# Fitting a minibinder to a Bacillus collagen-like protein

The target is a collagen-like protein from Bacillus, shown here in whole or in part: MNVLDRCKEFHFPCAFPPFTPGVTGPTGATGPTGATGLTGSTGSTGATGLTGPTGPTGATGSTGSTGATGPTLPLVVMTAIKSGAQSTTGVITSWTEQVDTATSFNSVTGVYTIPTTGYYNIEATFRVIVDPEGTVGWIGSILVNGLDVASGFQFLEPNTVTANDTTLTLAKVESLNVGDQVQLNINLDSSPTGMLQGGVDTTFSIFRIT

The starting binder has 75 residues: GKFKLVLSPEVLKFFDEGSEKVLEALKRMSKASNAEEAFKELQKFAKKDEDKEEIRKVMRKINKKGLNIIFYRKD

This is the structural model for those sequences.
């Protein structure tokens, strides 16, 4: 009934995968065929002998060496934890950076600007405390350039005591271009007392896969 | 629509074990254009007197496990 149950939801590991190393280059080409052997010697003195036959063709050269391993891609990782609570619907602002290897996150606005084109894993956790009077709920989203690419919701029953402290985990792999903007959004319109919590349970993480 | 409802196997099982009304709610959510529309569809079923207890049973199971209902954009 906590973070462990969230991990079962999507078959995603809770841990981030390591960066992907560069691939090894292809094996080099096979070497050239060896030279043809020398012509045989001329016969001994006396009656002129026939010239010996041409020697056999030399062996094929060895296969070239395997190509060099390709370069390792730079690590692009950002993790952040929400600073303080937020009771307003909209983009989630005010973050504390934990890691930002590409210096691409604005912790005040909550905007991550993609530093290089590639495939990215975007992960978010949202912790919202609600006072469930009536049918209430809230929606968390990952935005790319202001448009949802993943959204999820919590739906709460009236007067249930087990629904005060609610969480959502989202993960989405996206093909992103340099300059694309990634943000998290919270919609509390159906939770008038809802409060997105600051701390380690409201997180924003992004890393480049390739 | 442009979004696809994605349910974990555990969440899907809770819906599949429900009545025909629970399955109708799932069907309507799956046709929604976004998470807000899906939320409102589920809310409609949870408010109907004749159907609300079956929807509430499913939601209690999901909430107790800390599971979520998620939409991904189709790209």
């Amino acid at each position: 009934m906590n973070v462990l149950d969230r991990c079962k939801e999507f078959h995603f590991p809770c841990a981030f995968p390591p960066f992907t190393p560069g691939v090894t280059g292809p094996t080099g080409a096979t070497g050239p065929t060896g030279a043809t052997g020398l012509t045989g010697s001329t016969g001994s003195t006396g009656a002129t002998g026939l010239t010996g036959p041409t020697g056999p063709t030399g062996a094929t050269g060895s296969t070239g060496s395997t190509g060099a391993t390709g370069p390792t891609l730079p690590l692009v990782v950002m993790t952040a934890i929400k600073s303080g609570a937020q009771s307003t619907t909209g983009v989630i602002t005010s973050w504390t950076e934990q890691v930002d290897t590409a210096t691409s996150f604005n912790s005040v606005t909550g905007v991550y600007t993609i530093p290089t084109t590639g495939y990215y894993n975007i992960e978010a956790t949202f912790r919202v405390i609600v006072d469930p009077e009536g049918t209430v709920g809230w929606i968390g989203s990952i935005l790319v350039n202001g448009l949802d690419v993943a959204s999820g919701f919590q739906f709460l029953e009236p007067n249930t005591v087990t629904a005060n402290d609610t969480t959502l985990t989202l993960a989405k792999v996206e093909s992103l271009n340099v300059g694309d903007q990634v943000q998290l959004n919270i919609n509390l319109d159906s939770s008038p007392t809802g409060m997105l919590q600051g701390g380690v349970d409201t997180t924003f993480s992004i890393f480049r896969i390739t | 629509g442009k979004f696809k409802l994605v349910l974990s196997p555990e969440v899907l099982k809770f819906f599949d074990e429900g009545s025909e009304k629970v399955l109708e709610a799932l069907k309507r959510m799956s046709k929604a254009s976004n998470a807000e529309e899906a939320f409102k569809e589920l809310q409609k079923f949870a408010k109907k007197d004749e159907d609300k207890e079956e929807i509430r049973k499913v939601m209690r199971k999901i909430n107790k496990k800390g599971l979520n209902i998620i939409f991904y954009r189709k790209d």

The site lies along an exposed strand of the target. Binder strand 2 and its flanking loops pair with it through backbone hydrogen bonds to V149, S151, F153 and Q154, while binder helices 3 and 4 cover target F153 and F155. Acidic target residues D148, E157 and E174 line the margins.

All structures and binding outcomes here are computed, and none is measured. Each trial mutates the reference, the best binder so far, which is initially the starting design.

## The strand pairing and its neighbouring helices

Is the binder predicted to attach better after M59→R/N63→Q/Y72→R? No, far less well. In the reference, helix 4 packs M59 on target F155 and hydrogen-bonds N63 to its backbone, while Y72 lies against target A150 and K172. The variant has no reliable placement. Burying charge by F155, or bringing it near K172, could be responsible.

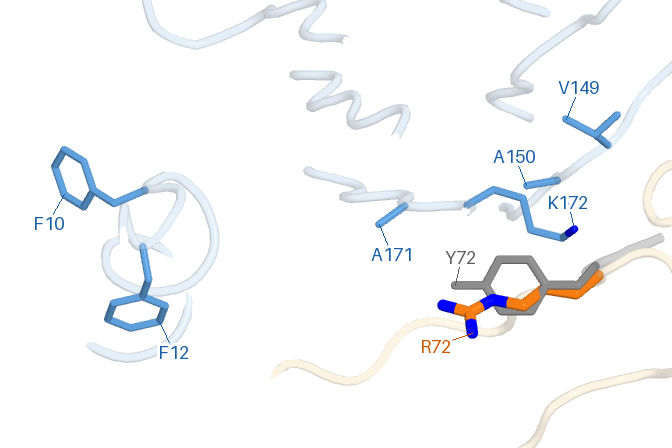
Y72→R near target A150, A171 and K172, with the old side chain gray, the new one orange and target residues blue. Here and below, any dashes link polar atoms that lie close in one sampled model; some don't hold up in repeat predictions, and the text doesn't count them.

Does N68→F/I70→W come out better, worse or tied in the prediction? Far worse, with no dependable binding position. Binder N68, just before strand 2, normally hydrogen-bonds to the backbone of target T167 and T169, and I70 rests on target L170. Phenylalanine cannot make those bonds, and tryptophan may be too bulky.

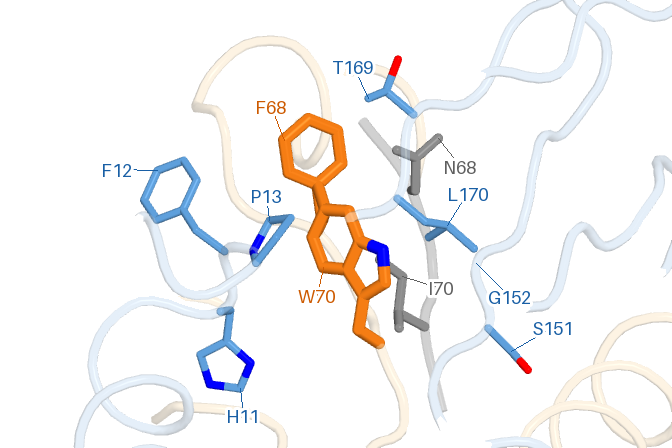
N68→F/I70→W with target S151, G152, T169 and L170.

Does F39→M/N68→I/I69→W undermine the reference's predicted binding? Yes, severely. Binder F39 in helix 3 and I69 in strand 2 both lie against target F153 in the reference. Reshaping that cluster while removing N68's polar group may be too disruptive, but the variant's position is too uncertain to tell.

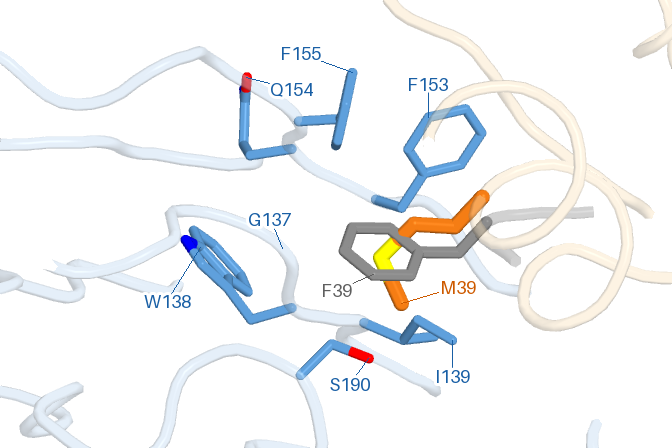
F39→M with target G137, I139, F153 and F155.

Is Q43→M/N68→Q/D75→N favourable for predicted binding? Yes, and it becomes the reference. In helix 3, M43 keeps target T135 and F155 and adds V136, a good chemical match for methionine. Q68 retains the hydrogen bond to target T169 but loses T167. At the C-terminus, N75 removes a negative charge near target E174. Any of the three could supply the gain.

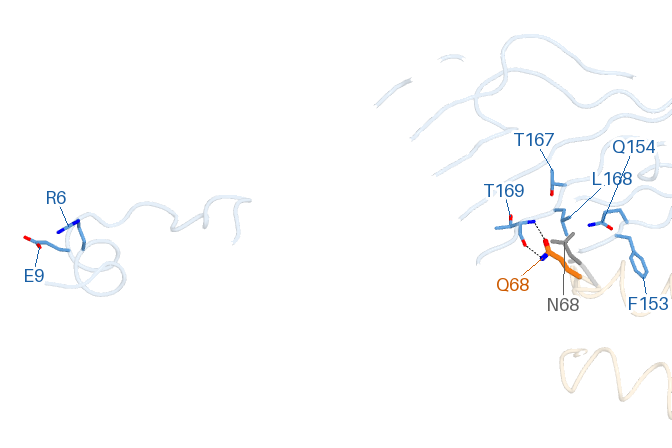
N68→Q with target T167, L168 and T169.

Is attachment expected to improve with F39→L/I55→F? No, it falls sharply. Binder L39 still reaches target G137, I139 and F153, trading S190 for W138 and F155. Position 55 in helix 4 has no lasting target contact either way. The contacts do little to explain so large a drop.

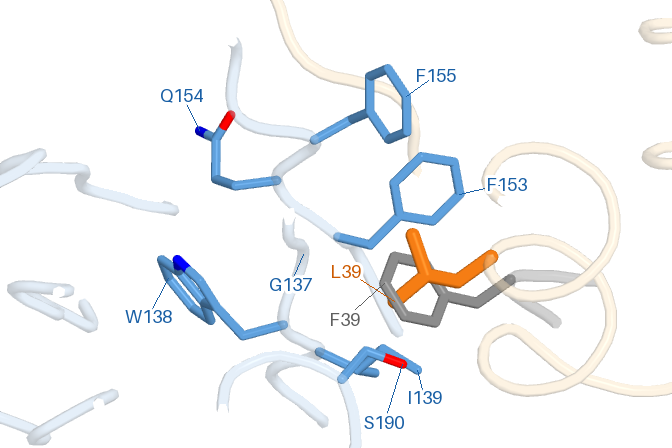
F39→L with target G137, W138, I139, F153 and F155.

## The terminal loops and helical flanks

Better, worse or tied: where does the prediction put F3→L/E17→G? Worse. Near the N-terminus, L3 keeps target D148 and adds V149, though binder M43 loses target T135 and R56 stops packing on target E157. Position 17 makes no regular target contact, but glycine may destabilize helix 1.

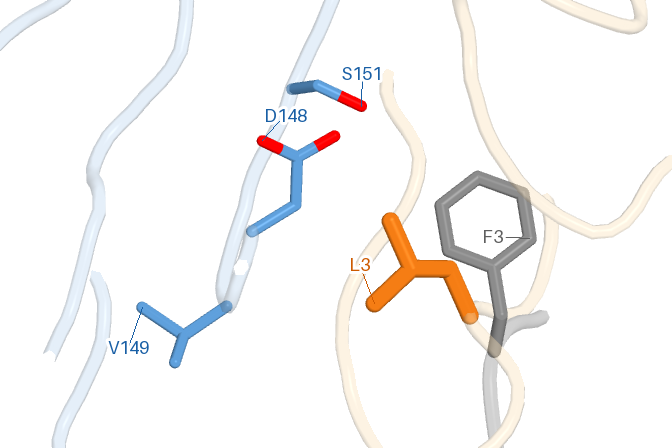
F3→L with target D148, V149 and S151, the old binder laid onto the new pose.

Does R56→Y/R73→M erode the reference's modelled binding? No, it builds on it, and both mutations carry forward. In helix 4, Y56 gives up a hydrogen bond to target T135 and extends its packing from E157 and P158 to F155 and L156. M73, just after strand 2, loses the salt bridge and hydrogen bond to target D148 but holds V149. Broader coverage by the tyrosine ring plausibly outweighs these losses.

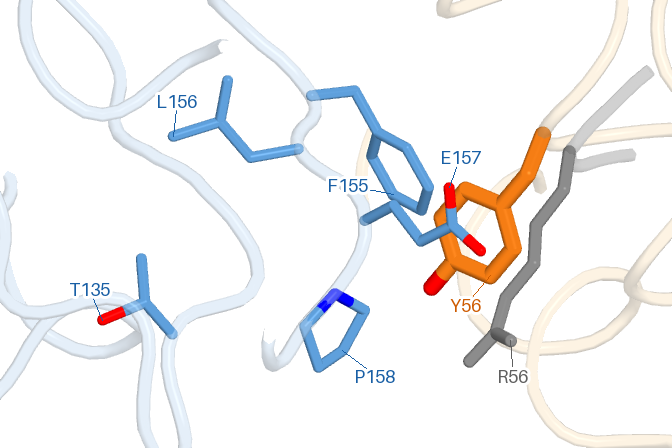
R56→Y with target F155, L156, E157 and P158.

Is E36→W/E53→K/Q68→W a favourable change in the prediction? No, it is strongly unfavourable, leaving the binder without a credible position. In the reference, E36 of helix 3 touches target I139, and E53 of helix 4 sits near the like-charged target E157. Any relief from K53 may be overwhelmed by the two tryptophans, one of which removes Q68's bond to target T169.

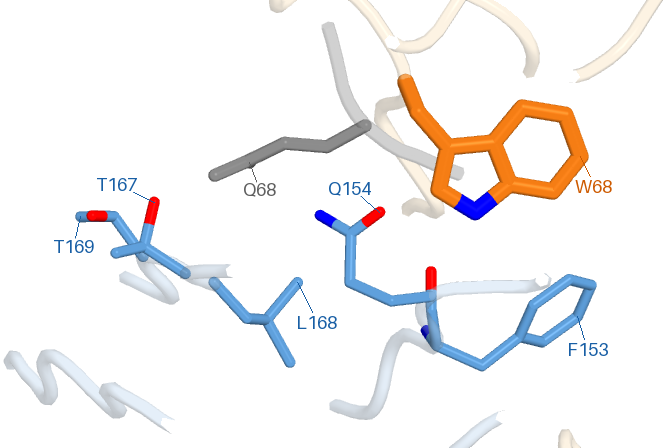
Q68→W with target T167, L168 and T169, the variant laid onto the earlier design's pose.

Does M43→F/M73→A/N75→F make the binder attach better in the prediction? No, far less well. Binder F43 still meets target V136 and F155, A73 still pairs with V149, and F75 only grazes E174. These nearly unchanged contacts leave the loss unexplained.

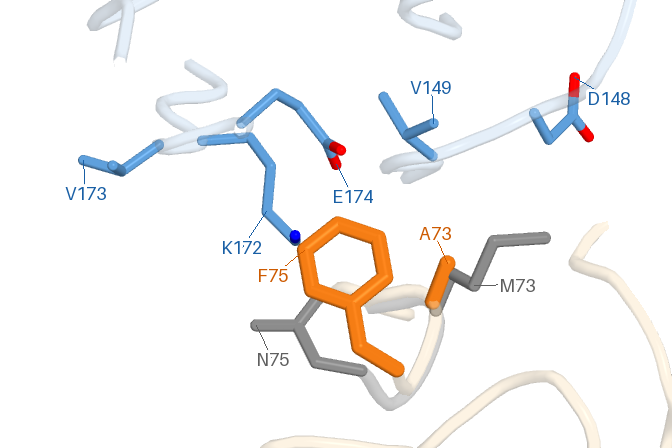
M73→A/N75→F with target D148, V149, K172 and E174.

## Helix 3 and the aromatic patch

Is A35→G predicted to be better, worse or tied? Tied, so the reference stays. Binder A35 in helix 3 only brushes target I139, S151 and F153, and glycine still brushes the latter two. The methyl group seems to contribute little.

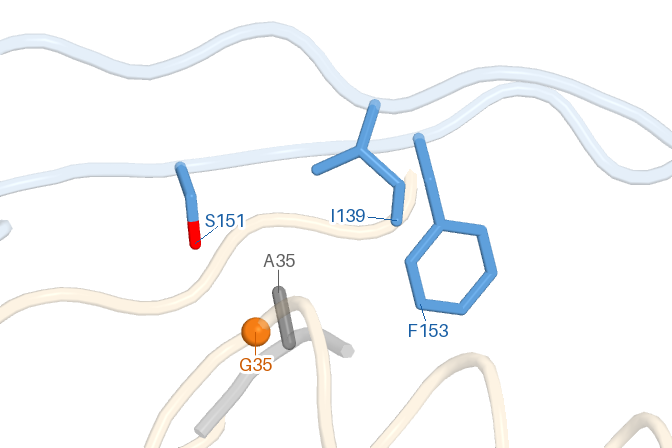
A35→G with target I139, S151 and F153.

Does A35→G/Y56→R undercut the reference's predicted binding? Yes, greatly, and no trustworthy arrangement emerges. Since A35→G alone is neutral, suspicion falls on losing the Y56 ring from target F155 through P158. Earlier references tolerate R56, so its cost probably depends on the accompanying G35 or M73.

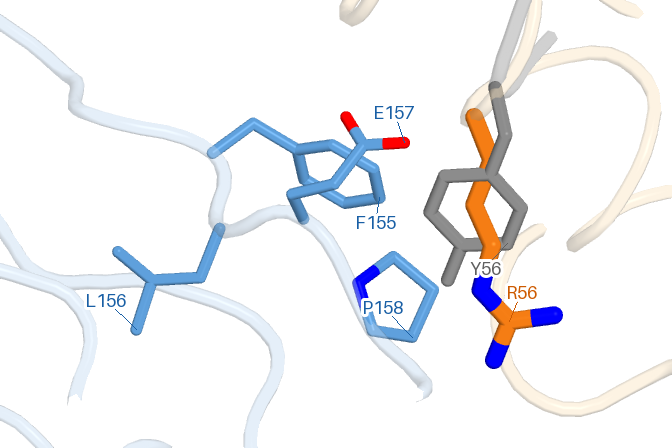
Y56→R with target F155, L156, E157 and P158.

Is F39→V/L42→I expected to favour binding? No, it is very unfavourable. Binder V39 keeps target I139 and F153 but loses V136, G137, F155 and S190. One helical turn away, I42 keeps F155 but loses F153. These β-branched residues probably underfill the patch, and they also suit a helix less well.

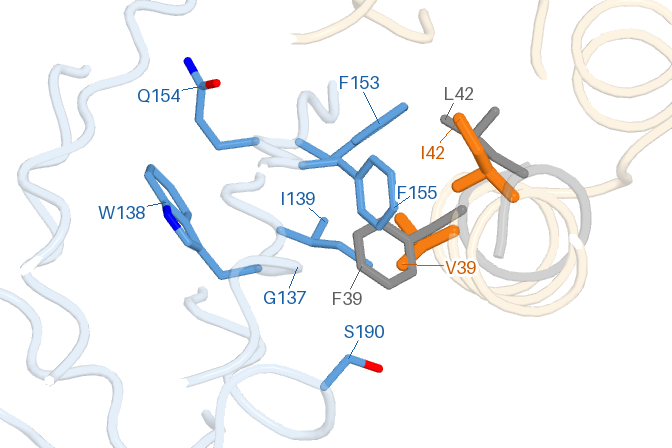
F39→V/L42→I with target G137, I139, F153 and F155.

## The loops and strand beside target V149

Does F3→L alone improve predicted attachment? Yes, and it joins the reference. Binder L3 again adds target V149 to D148, perhaps because leucine fits this edge more easily than a ring. This suggests that E17→G causes the earlier setback, although the reference has also changed since then.

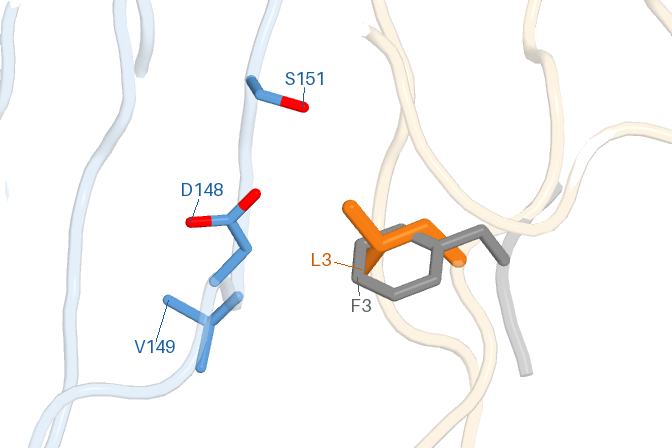
F3→L with target D148, V149 and S151.

How does the prediction rate I70→T/M73→R: better, worse or tied? Better, and both are kept. Binder T70 preserves the contact with target L170. The restored R73 holds V149, adds a backbone hydrogen bond to target K172 and forms a salt bridge with E174. Charge pairing is a plausible benefit, but the two mutations are not tested separately.

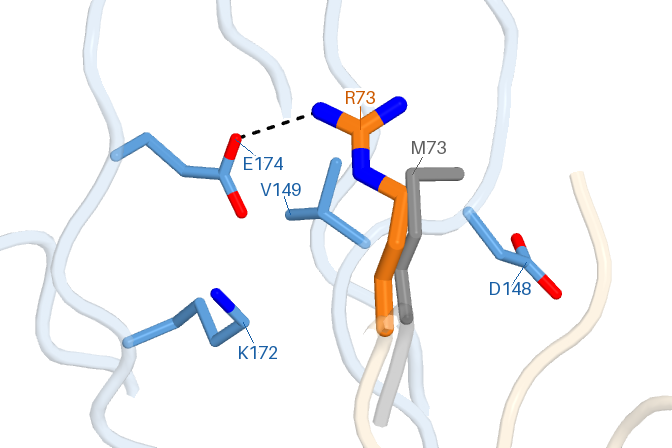
M73→R with target D148, V149, K172 and E174.

## Helix 4 and its surroundings

Does K52→Y weaken the reference's predicted binding? Yes, it does. Neither side chain at this helix 4 position stays in contact with the target, so the interface offers no explanation.

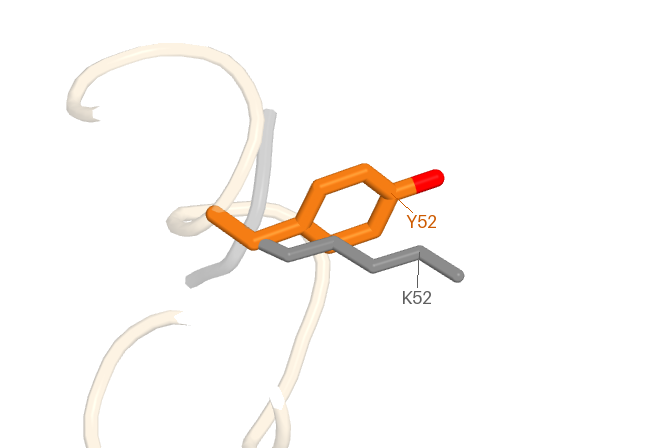
K52→Y, with no target residue close enough to be drawn.

On this reference, is F39→L/I55→F favourable in the prediction? No, it is again strongly unfavourable. Binder F55 now packs on target F155, which I55 only skims, but L39 loses target V136 and S190. Binder Y56 also loses target P158, and T70 loses L170. The smaller L39 or the bulkier F55 may shift the fit.

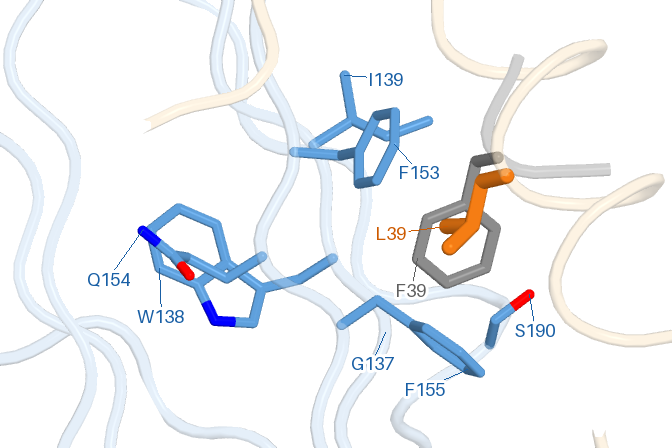
F39→L with target G137, I139, F153 and F155.

Is the binder expected to attach better with L3→F/I55→K? No, far less well, and its placement becomes uncertain. In the reference, L3 touches target D148 and A150. Earlier references tolerate F3, so the larger problem may be lysine's charge in place of a hydrophobic residue near target F155.

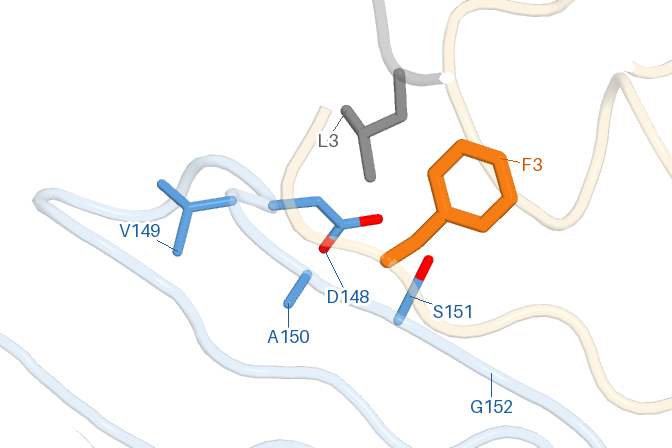
L3→F with target D148, V149 and A150, the variant laid onto the earlier design's pose.

## What the target asks of a binder

The best design carries F3→L/Q43→M/R56→Y/N68→Q/I70→T/D75→N. It is predicted to bind far better than the start, with a confidently modelled interface.

Its sequence is: GKLKLVLSPEVLKFFDEGSEKVLEALKRMSKASNAEEAFKELMKFAKKDEDKEEIYKVMRKINKKGLQITFYRKN

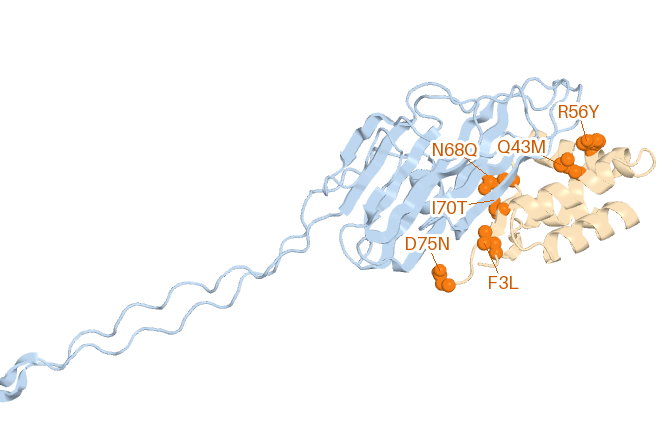
The whole final complex, with the target pale blue, the binder pale orange and side chains that differ from the start as orange spheres.

The predictions favour backbone pairing from binder I69, F71 and R73 to target F153, S151 and V149, beside a largely hydrophobic cover for target F153 and F155. That cover uses aromatic F39 and Y56 with aliphatic L42, M43, A46, M59 and I69. Toward the margins, they favour leucine at binder position 3, a polar amide at 68 and a modest side chain such as threonine at 70. Near target K172 and E174, the best design places aromatic Y72, positive R73 and neutral N75.

The predictions argue against shrinking binder F39, putting hydrophobic residues at 68, tryptophan at 69 or 70, phenylalanine at 55, or positive charge at 55 or 59. These warnings come from combined mutations, so each is provisional. Positions away from the target also deserve care, since K52→Y lowers predicted binding without any steady contact there.